The target is a bacterial soluble lytic murein transglycosylase.

Target sequence: MAELEGVIKSQRSSMNIESLRQYNIVRISAIISQYNRTMPGPMKYDIAREIYDASLLHTSLDVHLVCAIITYETNGTWNPELISSEGAMGLMQVMPITGMYIARSMHLNWVTPDEILLNPIHNIRIGARYLAALIDLYGVDGALAARRVGEWRASLWIKGGHRSGTLPEDVQKYMNDILKQYEALKQFKG

Starting minibinder: MEEMEEFLSEEDKEILKEILKIIEDSSDEFSDEEKVEKILELIKKVDPSDIDNVAAILEFYGNGRRGNKKVVDIIENALLKYYDEIQ

Here is the predicted structure of the unmutated complex.
């Protein structure tokens, strides 16, 4: 595997950018396959492509972090039609109000939450844009906190030097569990 | 803004409208601190099922008004006082 990966990487450095793109999309597809074995292949590819493209558009995003969030938020199912009891929707579990706000900033034509946020491609575009904006402002830790408690409570936590007791314990567990998944996915080789 | 309120009950839509009226009041009738307290009391009336949505709407409203420090400070102070009280 290591020698084969070395040969593949050498060929890509002598090949065009499209070959690198396809390698990364296939790798992300393999991550999805760990969790959702019934997702149709074309859909899996399109989702993987969108995650990769989001990381190119938003340089603060790591594809493994996006995948870790999706894995955690969907309880490992990668179900693009998941709606939580709180109303969070789709792969990135975007709240409808947040989705509408971000969609406006993207000039995406908002129709209904179901039509936009249960479409896995729109969900990733919106969710990745929001995540990237939060990371740019607050770093990865602050972005995860903000996803759970909102920007302004997360900002207070950051200004206080990440003091224990500023955020609820369940929020800290949420953040730690996602970061643990993120590190695990960075080690995934397919 | 009006589109985002569609996610609220009719009662909580009216509370949000009252909050926004206080925020946008350009008269000198109330100090910034008096506005914060009025808004805090209105937030307390929001049904628990809508409070996260109302908070999100106010945060996004403040983000759109980033050039107006008074508006941002009033919203921030009211929300943070609310969260301190329910700890």
């Amino acid at each position: 595997m290591a020698e084969l990966e070395g040969v593949i990487k050498s060929q890509r450095s002598s090949m065009n950018i499209e070959s690198l793109r396809q390698y990364n999309i296939v790798r992300i597809s393999a991550i999805i396959s760990q969790y959702n074995r019934t997702m149709p292949g074309p859909m899996k590819y399109d989702i993987a492509r969108e995650i990769y493209d989001a990381s190119l558009l938003h340089t603060s995003l790591d594809v493994h972090l996006v995948c870790a969030i999706i894995t955690y938020e969907t309880n490992g199912t990668w179900n693009p039609e998941l709606i939580s009891s709180e109303g969070a929707m789709g792969l990135m579990q975007v709240m409808p109000i947040t989705g509408m706000y971000i969609a406006r900033s993207m000039h995406l034509n908002w129709v209904t939450p179901d039509e936009i946020l249960l479409n896995p491609i729109h969900n990733i575009r919106i969710g990745a844009r929001y995540l990237a904006a939060l990371i740019d402002l607050y770093g990865v830790d602050g972005a995860l906190a903000a996803r759970r408690v909102g920007e302004w409570r997360a900002s207070l936590w950051i200004k206080g030097g990440h003091r224990s007791g500023t955020l609820p314990e369940d929020v800290q567990k949420y953040m730690n569990d996602i970061l643990k998944q993120y590190e695990a996915l960075k080690q995934f080789k397919g | 803004m009006e589109e985002m309120e569609e996610f609220l009950s009719e009662e909580d839509k009216e509370i949000l409208k009252e909050i926004l009226k206080i925020i946008e009041d350009s008269s000198d009738e109330f100090s910034d601190e008096e506005k914060v307290e009025k808004i805090l009391e209105l937030i307390k009336k929001v049904d628990p099922s809508d409070i996260d949505n109302v908070a999100a709407i106010l945060e996004f409203y403040g983000n759109g008004r980033r050039g107006n420090k008074k508006v941002v400070d009033i919203i921030e102070n009211a929300l943070l006082k609310y969260y301190d009280e329910i700890q």

Every structure and binding outcome here is computed rather than measured.

The first mutant is Glu59Asp/Leu79Phe. Binder Glu59 rests against target Gly150 and Trp152 and hydrogen-bonds to the backbone of Glu151, while binder Leu79 only grazes that tryptophan. When the pair is modeled, the complex is destabilized. No reliable bound arrangement emerges, perhaps because the shorter aspartate cannot reach the backbone. The starting design remains the running best.

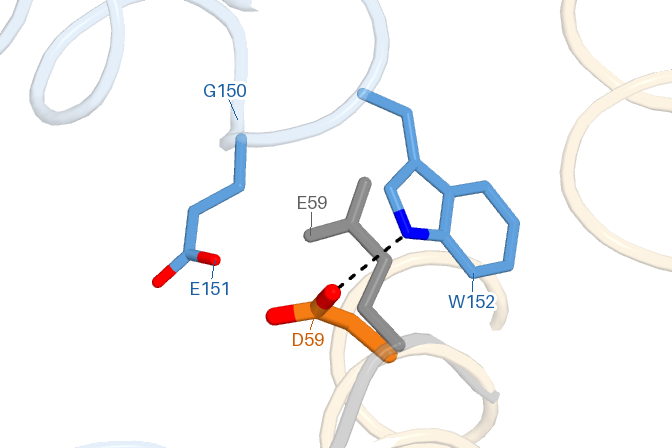
Glu59Asp beside target Gly150, Glu151 and Trp152, with the old side chain gray, the new one orange and target residues blue. In every panel, a dashed line is a polar contact in that particular model; the discussion ignores those that don't recur across predictions.

Glu6Gln/Leu79Phe pairs the same phenylalanine with an edit at Glu6, which brushes target Met100. With these edits in place, the binder is predicted to bind better, and both are carried forward. Gln6 stays peripheral, but Phe79 packs against target Trp152, while binder Val72 loses its packing there and Glu59 sits near the like-charged target Glu151. Contact between aromatic rings is the likely gain, although neither edit is tested alone.

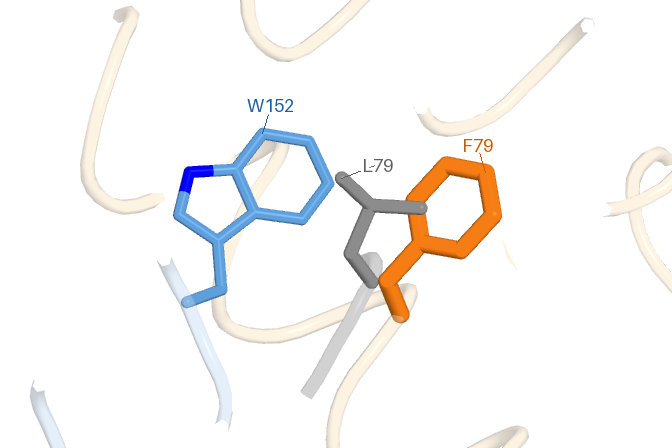
Leu79Phe beside target Trp152.

Ile23Leu/Tyr83Leu changes Ile23, which has no lasting target contact, and Tyr83, which lies against target Arg153. Computationally, this mutant binds less favorably than the running best and is dropped. Leu83 still meets the arginine, and contacts elsewhere are both gained and lost. A tyrosine ring may suit the flat, charged end of arginine better than leucine does.

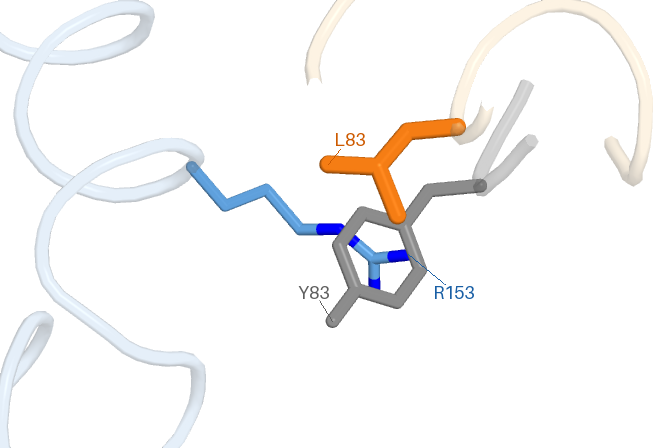
Tyr83Leu beside target Arg153.

Ile57Leu/Tyr83His alters the side chains touching target Ile97 and Arg153, respectively. In the model, the edits make the binder less sticky, and neither is kept. Its placement becomes uncertain, so the contacts cannot show whether the altered branching or the smaller ring is responsible.

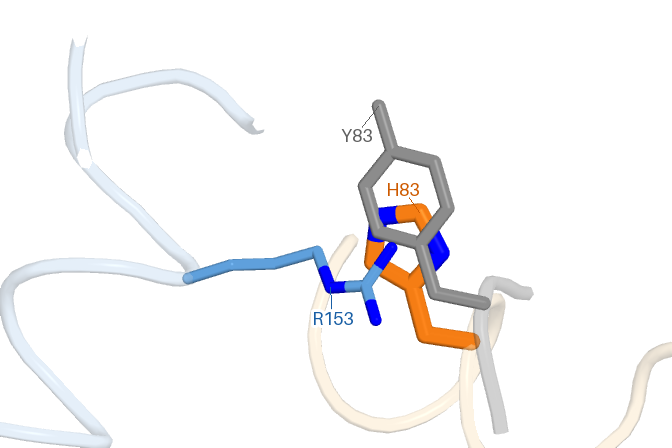
Tyr83His beside target Arg153.

Met4Leu edits a first-helix residue that, in the running best, packs against target Ile97. The mutant is predicted to perform better and becomes the running best. Leu4 reaches target Ile97, Met100 and Tyr101, suggesting that a branched, less flexible side chain fits this hydrophobic patch well. Elsewhere, binder Glu76 gains a hydrogen bond to target Ser155 and a salt bridge to Lys159.

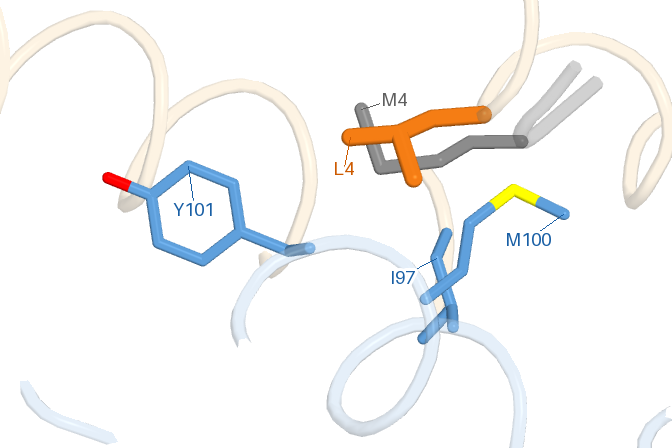
Met4Leu beside target Ile97, Met100 and Tyr101.

Phe60Leu removes a ring that sits against target Thr98 and Tyr101. The modeled complex is greatly destabilized, so Phe60 stays. The mutant finds no dependable position on the target. Since leucine is also hydrophobic, the size and flat shape of the ring probably matter here.

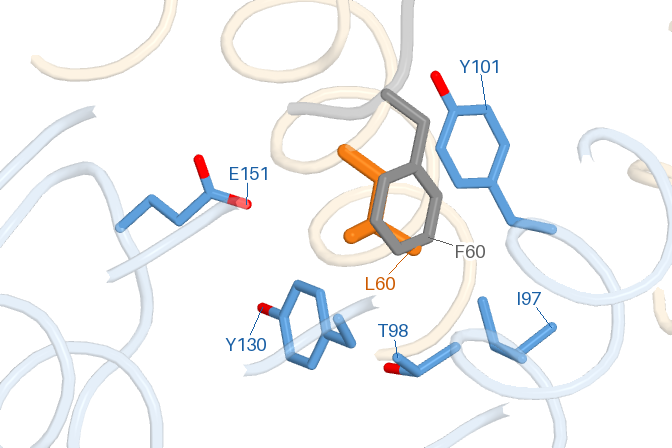
Phe60Leu amid target Ile97, Thr98, Tyr101, Tyr130 and Glu151.

Ala56Glu puts a long, charged side chain where alanine just reaches target Ile97. With it in place, the binder is expected to bind worse, and alanine is retained. Glu56 packs against target Ile97 and hydrogen-bonds to Thr98, but binder Glu76 loses its bond to target Ser155. Stripping water from a carboxylate beside a hydrophobic patch may cost more than the new contacts repay.

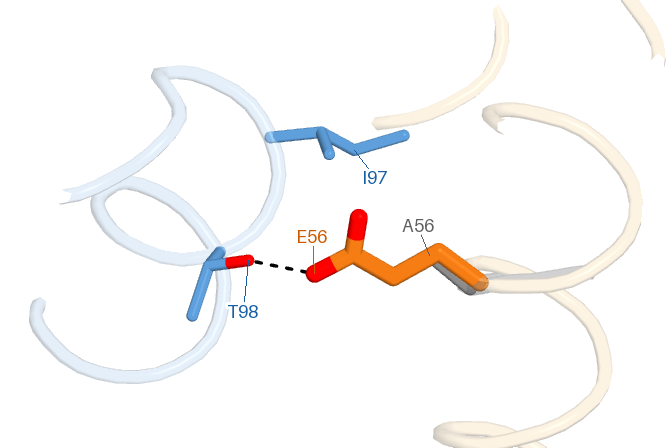
Ala56Glu beside target Ile97 and Thr98.

Glu29Ala/Ala56Glu repeats that edit and also replaces a loop glutamate with no persistent target contact. Computed binding is again less favorable than that of the running best. Glu56 forms the same hydrogen bond, the bond to target Ser155 is again lost, and Ala29 stays out of contact. Removing a negative charge elsewhere apparently does not compensate.

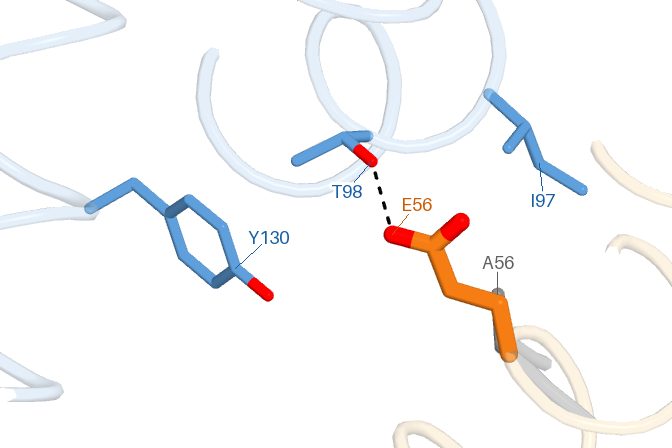
Ala56Glu beside target Ile97, Thr98 and Tyr130.

Glu3Met/Val72Ile replaces Glu3, which forms a salt bridge with target Arg104, and Val72, which skims target Trp152. The edits leave the modeled binder far less sticky and are discarded. No clear binding mode remains. Methionine cannot pair with the arginine's charge, a plausible cause, but the added bulk at position 72 may contribute.

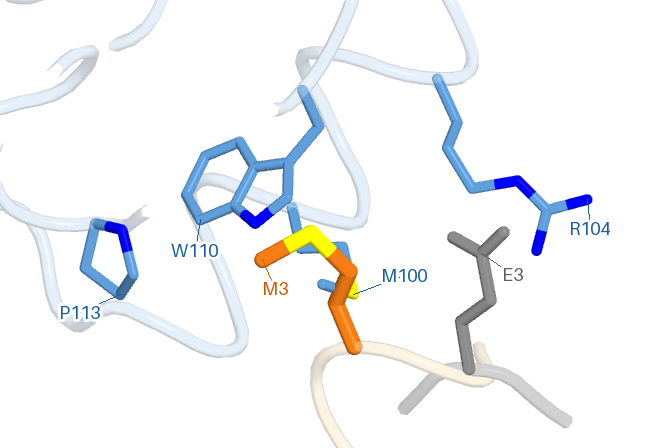
Glu3Met, superimposed on the earlier design's pose, near target Met100, Arg104, Trp110 and Pro113.

Val72Tyr places a much larger side chain at that same edge of target Trp152. The mutant is predicted to perform far worse than the running best. Tyr72 makes only glancing contact with target Tyr138 and Trp152, which does not explain so large a loss.

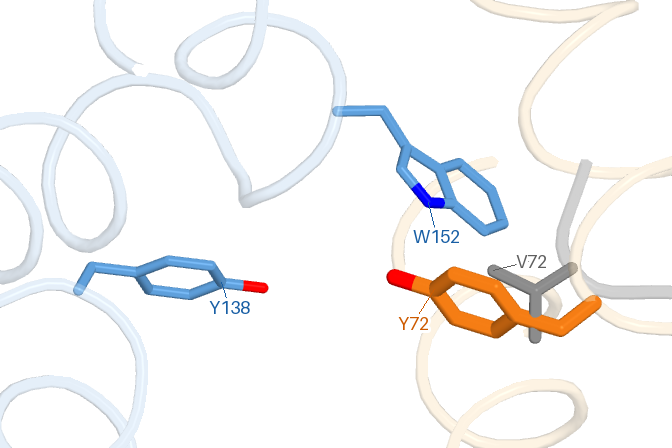
Val72Tyr beside target Tyr138 and Trp152.

Asn53Val exchanges a polar residue lying against target Ile97 for a hydrophobic one. When it is modeled, the complex is strongly destabilized, and Asn53 stays. The binder no longer docks convincingly. Valine branches close to the backbone and may fit this helical site poorly, even with a hydrophobic neighbor across the interface.

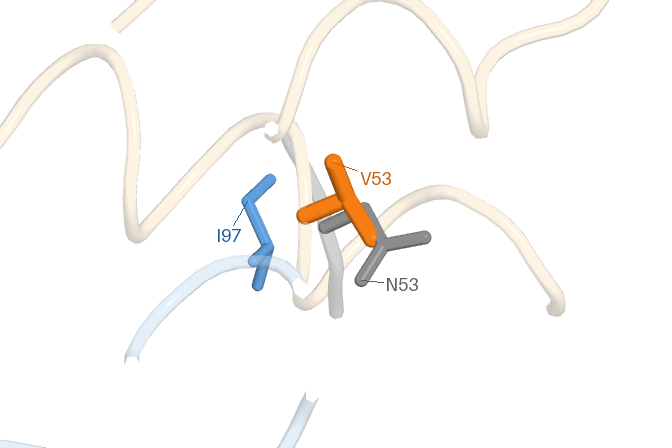
Asn53Val, superimposed on the earlier design's pose, beside target Ile97.

Arg66Met edits a loop residue that touches target Leu137 and forms a salt bridge with Glu151. With methionine in place, predicted binding is weaker, and the edit is dropped. Met66 only grazes the leucine and cannot form the salt bridge, so the positive charge probably helps secure this loop.

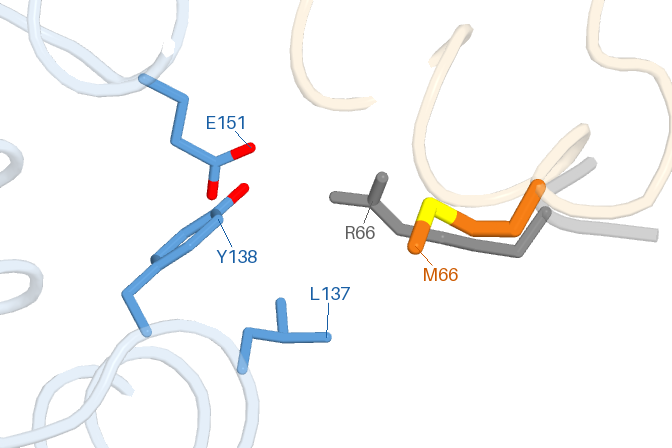
Arg66Met beside target Leu137, Tyr138 and Glu151.

Phe7Val/Asn63Lys changes Phe7, which covers target Pro96, Ile97 and Met100, and Asn63, which hydrogen-bonds to target Glu151. Computationally, the mutant binds far less favorably than the running best. Its bound geometry is unresolved. Valine probably covers too little of the patch, and lysine may not reproduce the hydrogen bond, but the effects cannot be separated.

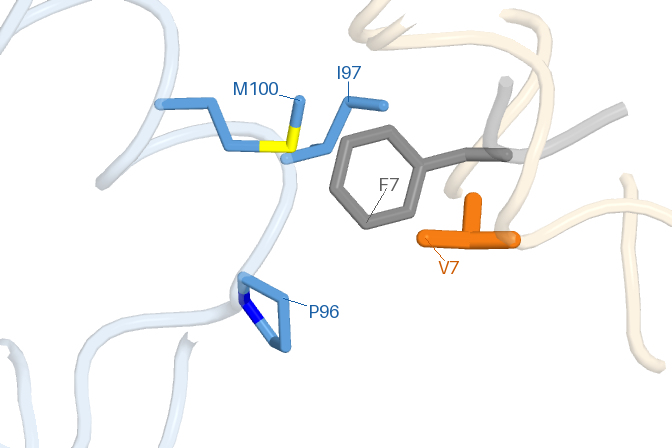
Phe7Val beside target Pro96, Ile97 and Met100.

Glu3Trp/Phe60Ile replaces both the charge partner of target Arg104 and the ring against target Thr98 and Tyr101. The pair makes the binder much less sticky in the model and is rejected. No trustworthy placement results. Either loss could be responsible, since earlier mutants lacking this charge or this ring also fare badly.

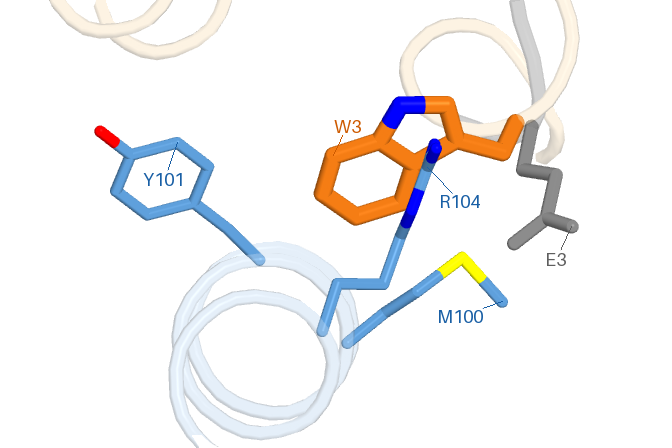
Glu3Trp, superimposed on the earlier design's pose, near target Met100, Tyr101 and Arg104.

Arg66Pro/Tyr83Leu revisits the arginine that meets target Leu137 and Glu151 and the tyrosine against target Arg153. Its predicted performance falls below that of the running best. Leu83 keeps its contact, but Pro66 makes no stable one, and binder Glu59 loses its hydrogen bond to the target backbone. The missing salt bridge and ring may both contribute.

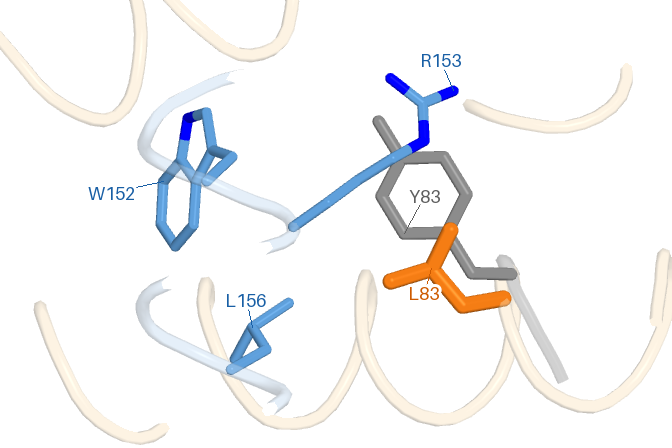
Tyr83Leu beside target Trp152, Arg153 and Leu156.

Glu3Asp/Leu58Met shortens the acid paired with target Arg104 and replaces a leucine that scarcely reaches target Trp152. The modeled complex is stabilized, and both edits are carried forward. Asp3 preserves the salt bridge and touches target Met100. Binder Met58 and Leu80 now pack against target Trp152, although binder Glu76 loses its links to target Ser155 and Lys159. Fuller enclosure of the tryptophan may outweigh that loss, but neither edit can be credited alone.

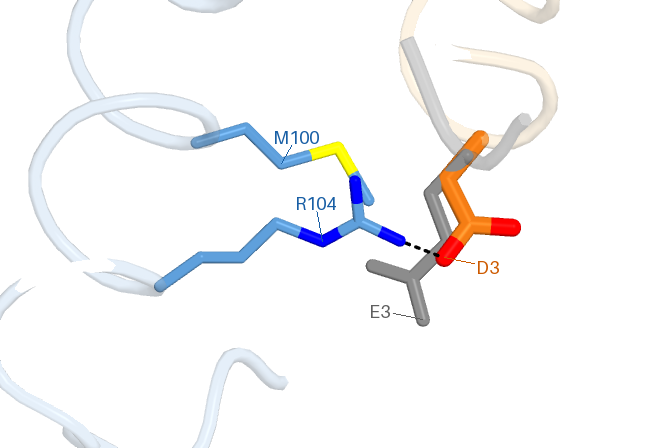
Glu3Asp beside target Met100 and Arg104.

Glu59Met/Gly64Asp edits two residues of the fourth helix. Glu59 lies along target Gly150, Glu151 and Trp152, bonding to the backbone of Glu151 while sitting near its negative charge, and binder Gly64 has no settled contact. With both edits in place, the binder is predicted to bind better, and both are kept. Met59 packs against target Glu151 and Trp152, and Asp64 touches and hydrogen-bonds to target Tyr101. The backbone of binder Ala55 gains a hydrogen bond to target Trp152, and binder Glu76 regains its salt bridge. Relief of charge repulsion, the new polar contacts, or both may explain the gain.

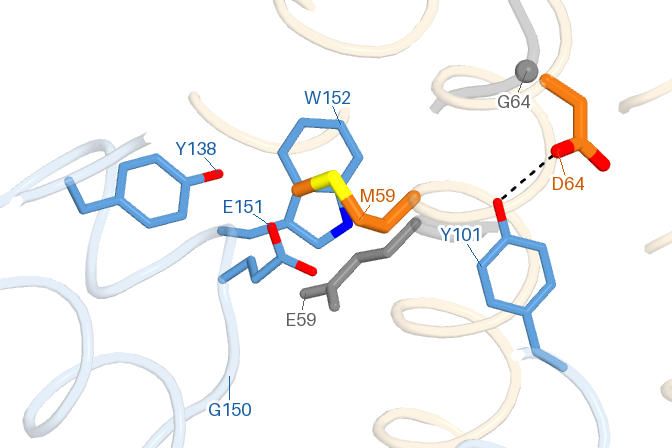
Glu59Met/Gly64Asp amid target Tyr101, Tyr138, Gly150, Glu151 and Trp152.

The best design overall carries Glu3Asp/Met4Leu/Glu6Gln/Leu58Met/Glu59Met/Gly64Asp/Leu79Phe. It is predicted to bind far better than the starting design, through a confidently modeled interface.

Final sequence: MEDLEQFLSEEDKEILKEILKIIEDSSDEFSDEEKVEKILELIKKVDPSDIDNVAAIMMFYGNDRRGNKKVVDIIENAFLKYYDEIQ

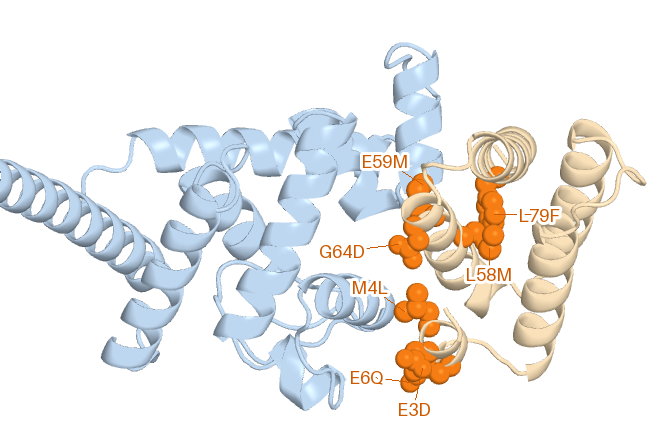
The whole final complex, with the target pale blue, the binder pale orange and side chains that differ from the start as orange spheres.

The predictions favor a binder that covers two patches on this target. The first, from target Pro96 to Tyr101, takes leucine at binder position 4 and phenylalanines at 7 and 60, supported by Asn53 and Ile57. Single edits back the choices at 4, 53 and 60. The second centers on target Trp152, which is surrounded by binder Met59, Ile75, Phe79, Leu80 and Tyr83, the last also meeting target Arg153. Hydrophobic and aromatic side chains appear to suit it, although the methionines at 58 and 59 and the ring at 79 each arrive with another edit.

Around these patches, the favored designs offer polar partners: an acid at binder position 3 for target Arg104, aspartate at 64 for Tyr101, arginine at 66 for Glu151 and glutamate at 76 for Lys159. The predictions disfavor leucine at 60, valine at 53, glutamate at 56, methionine at 66 and tyrosine at 72. Paired edits also caution against shrinking the aromatic side chains at 7 and 83 or removing the charge at 3.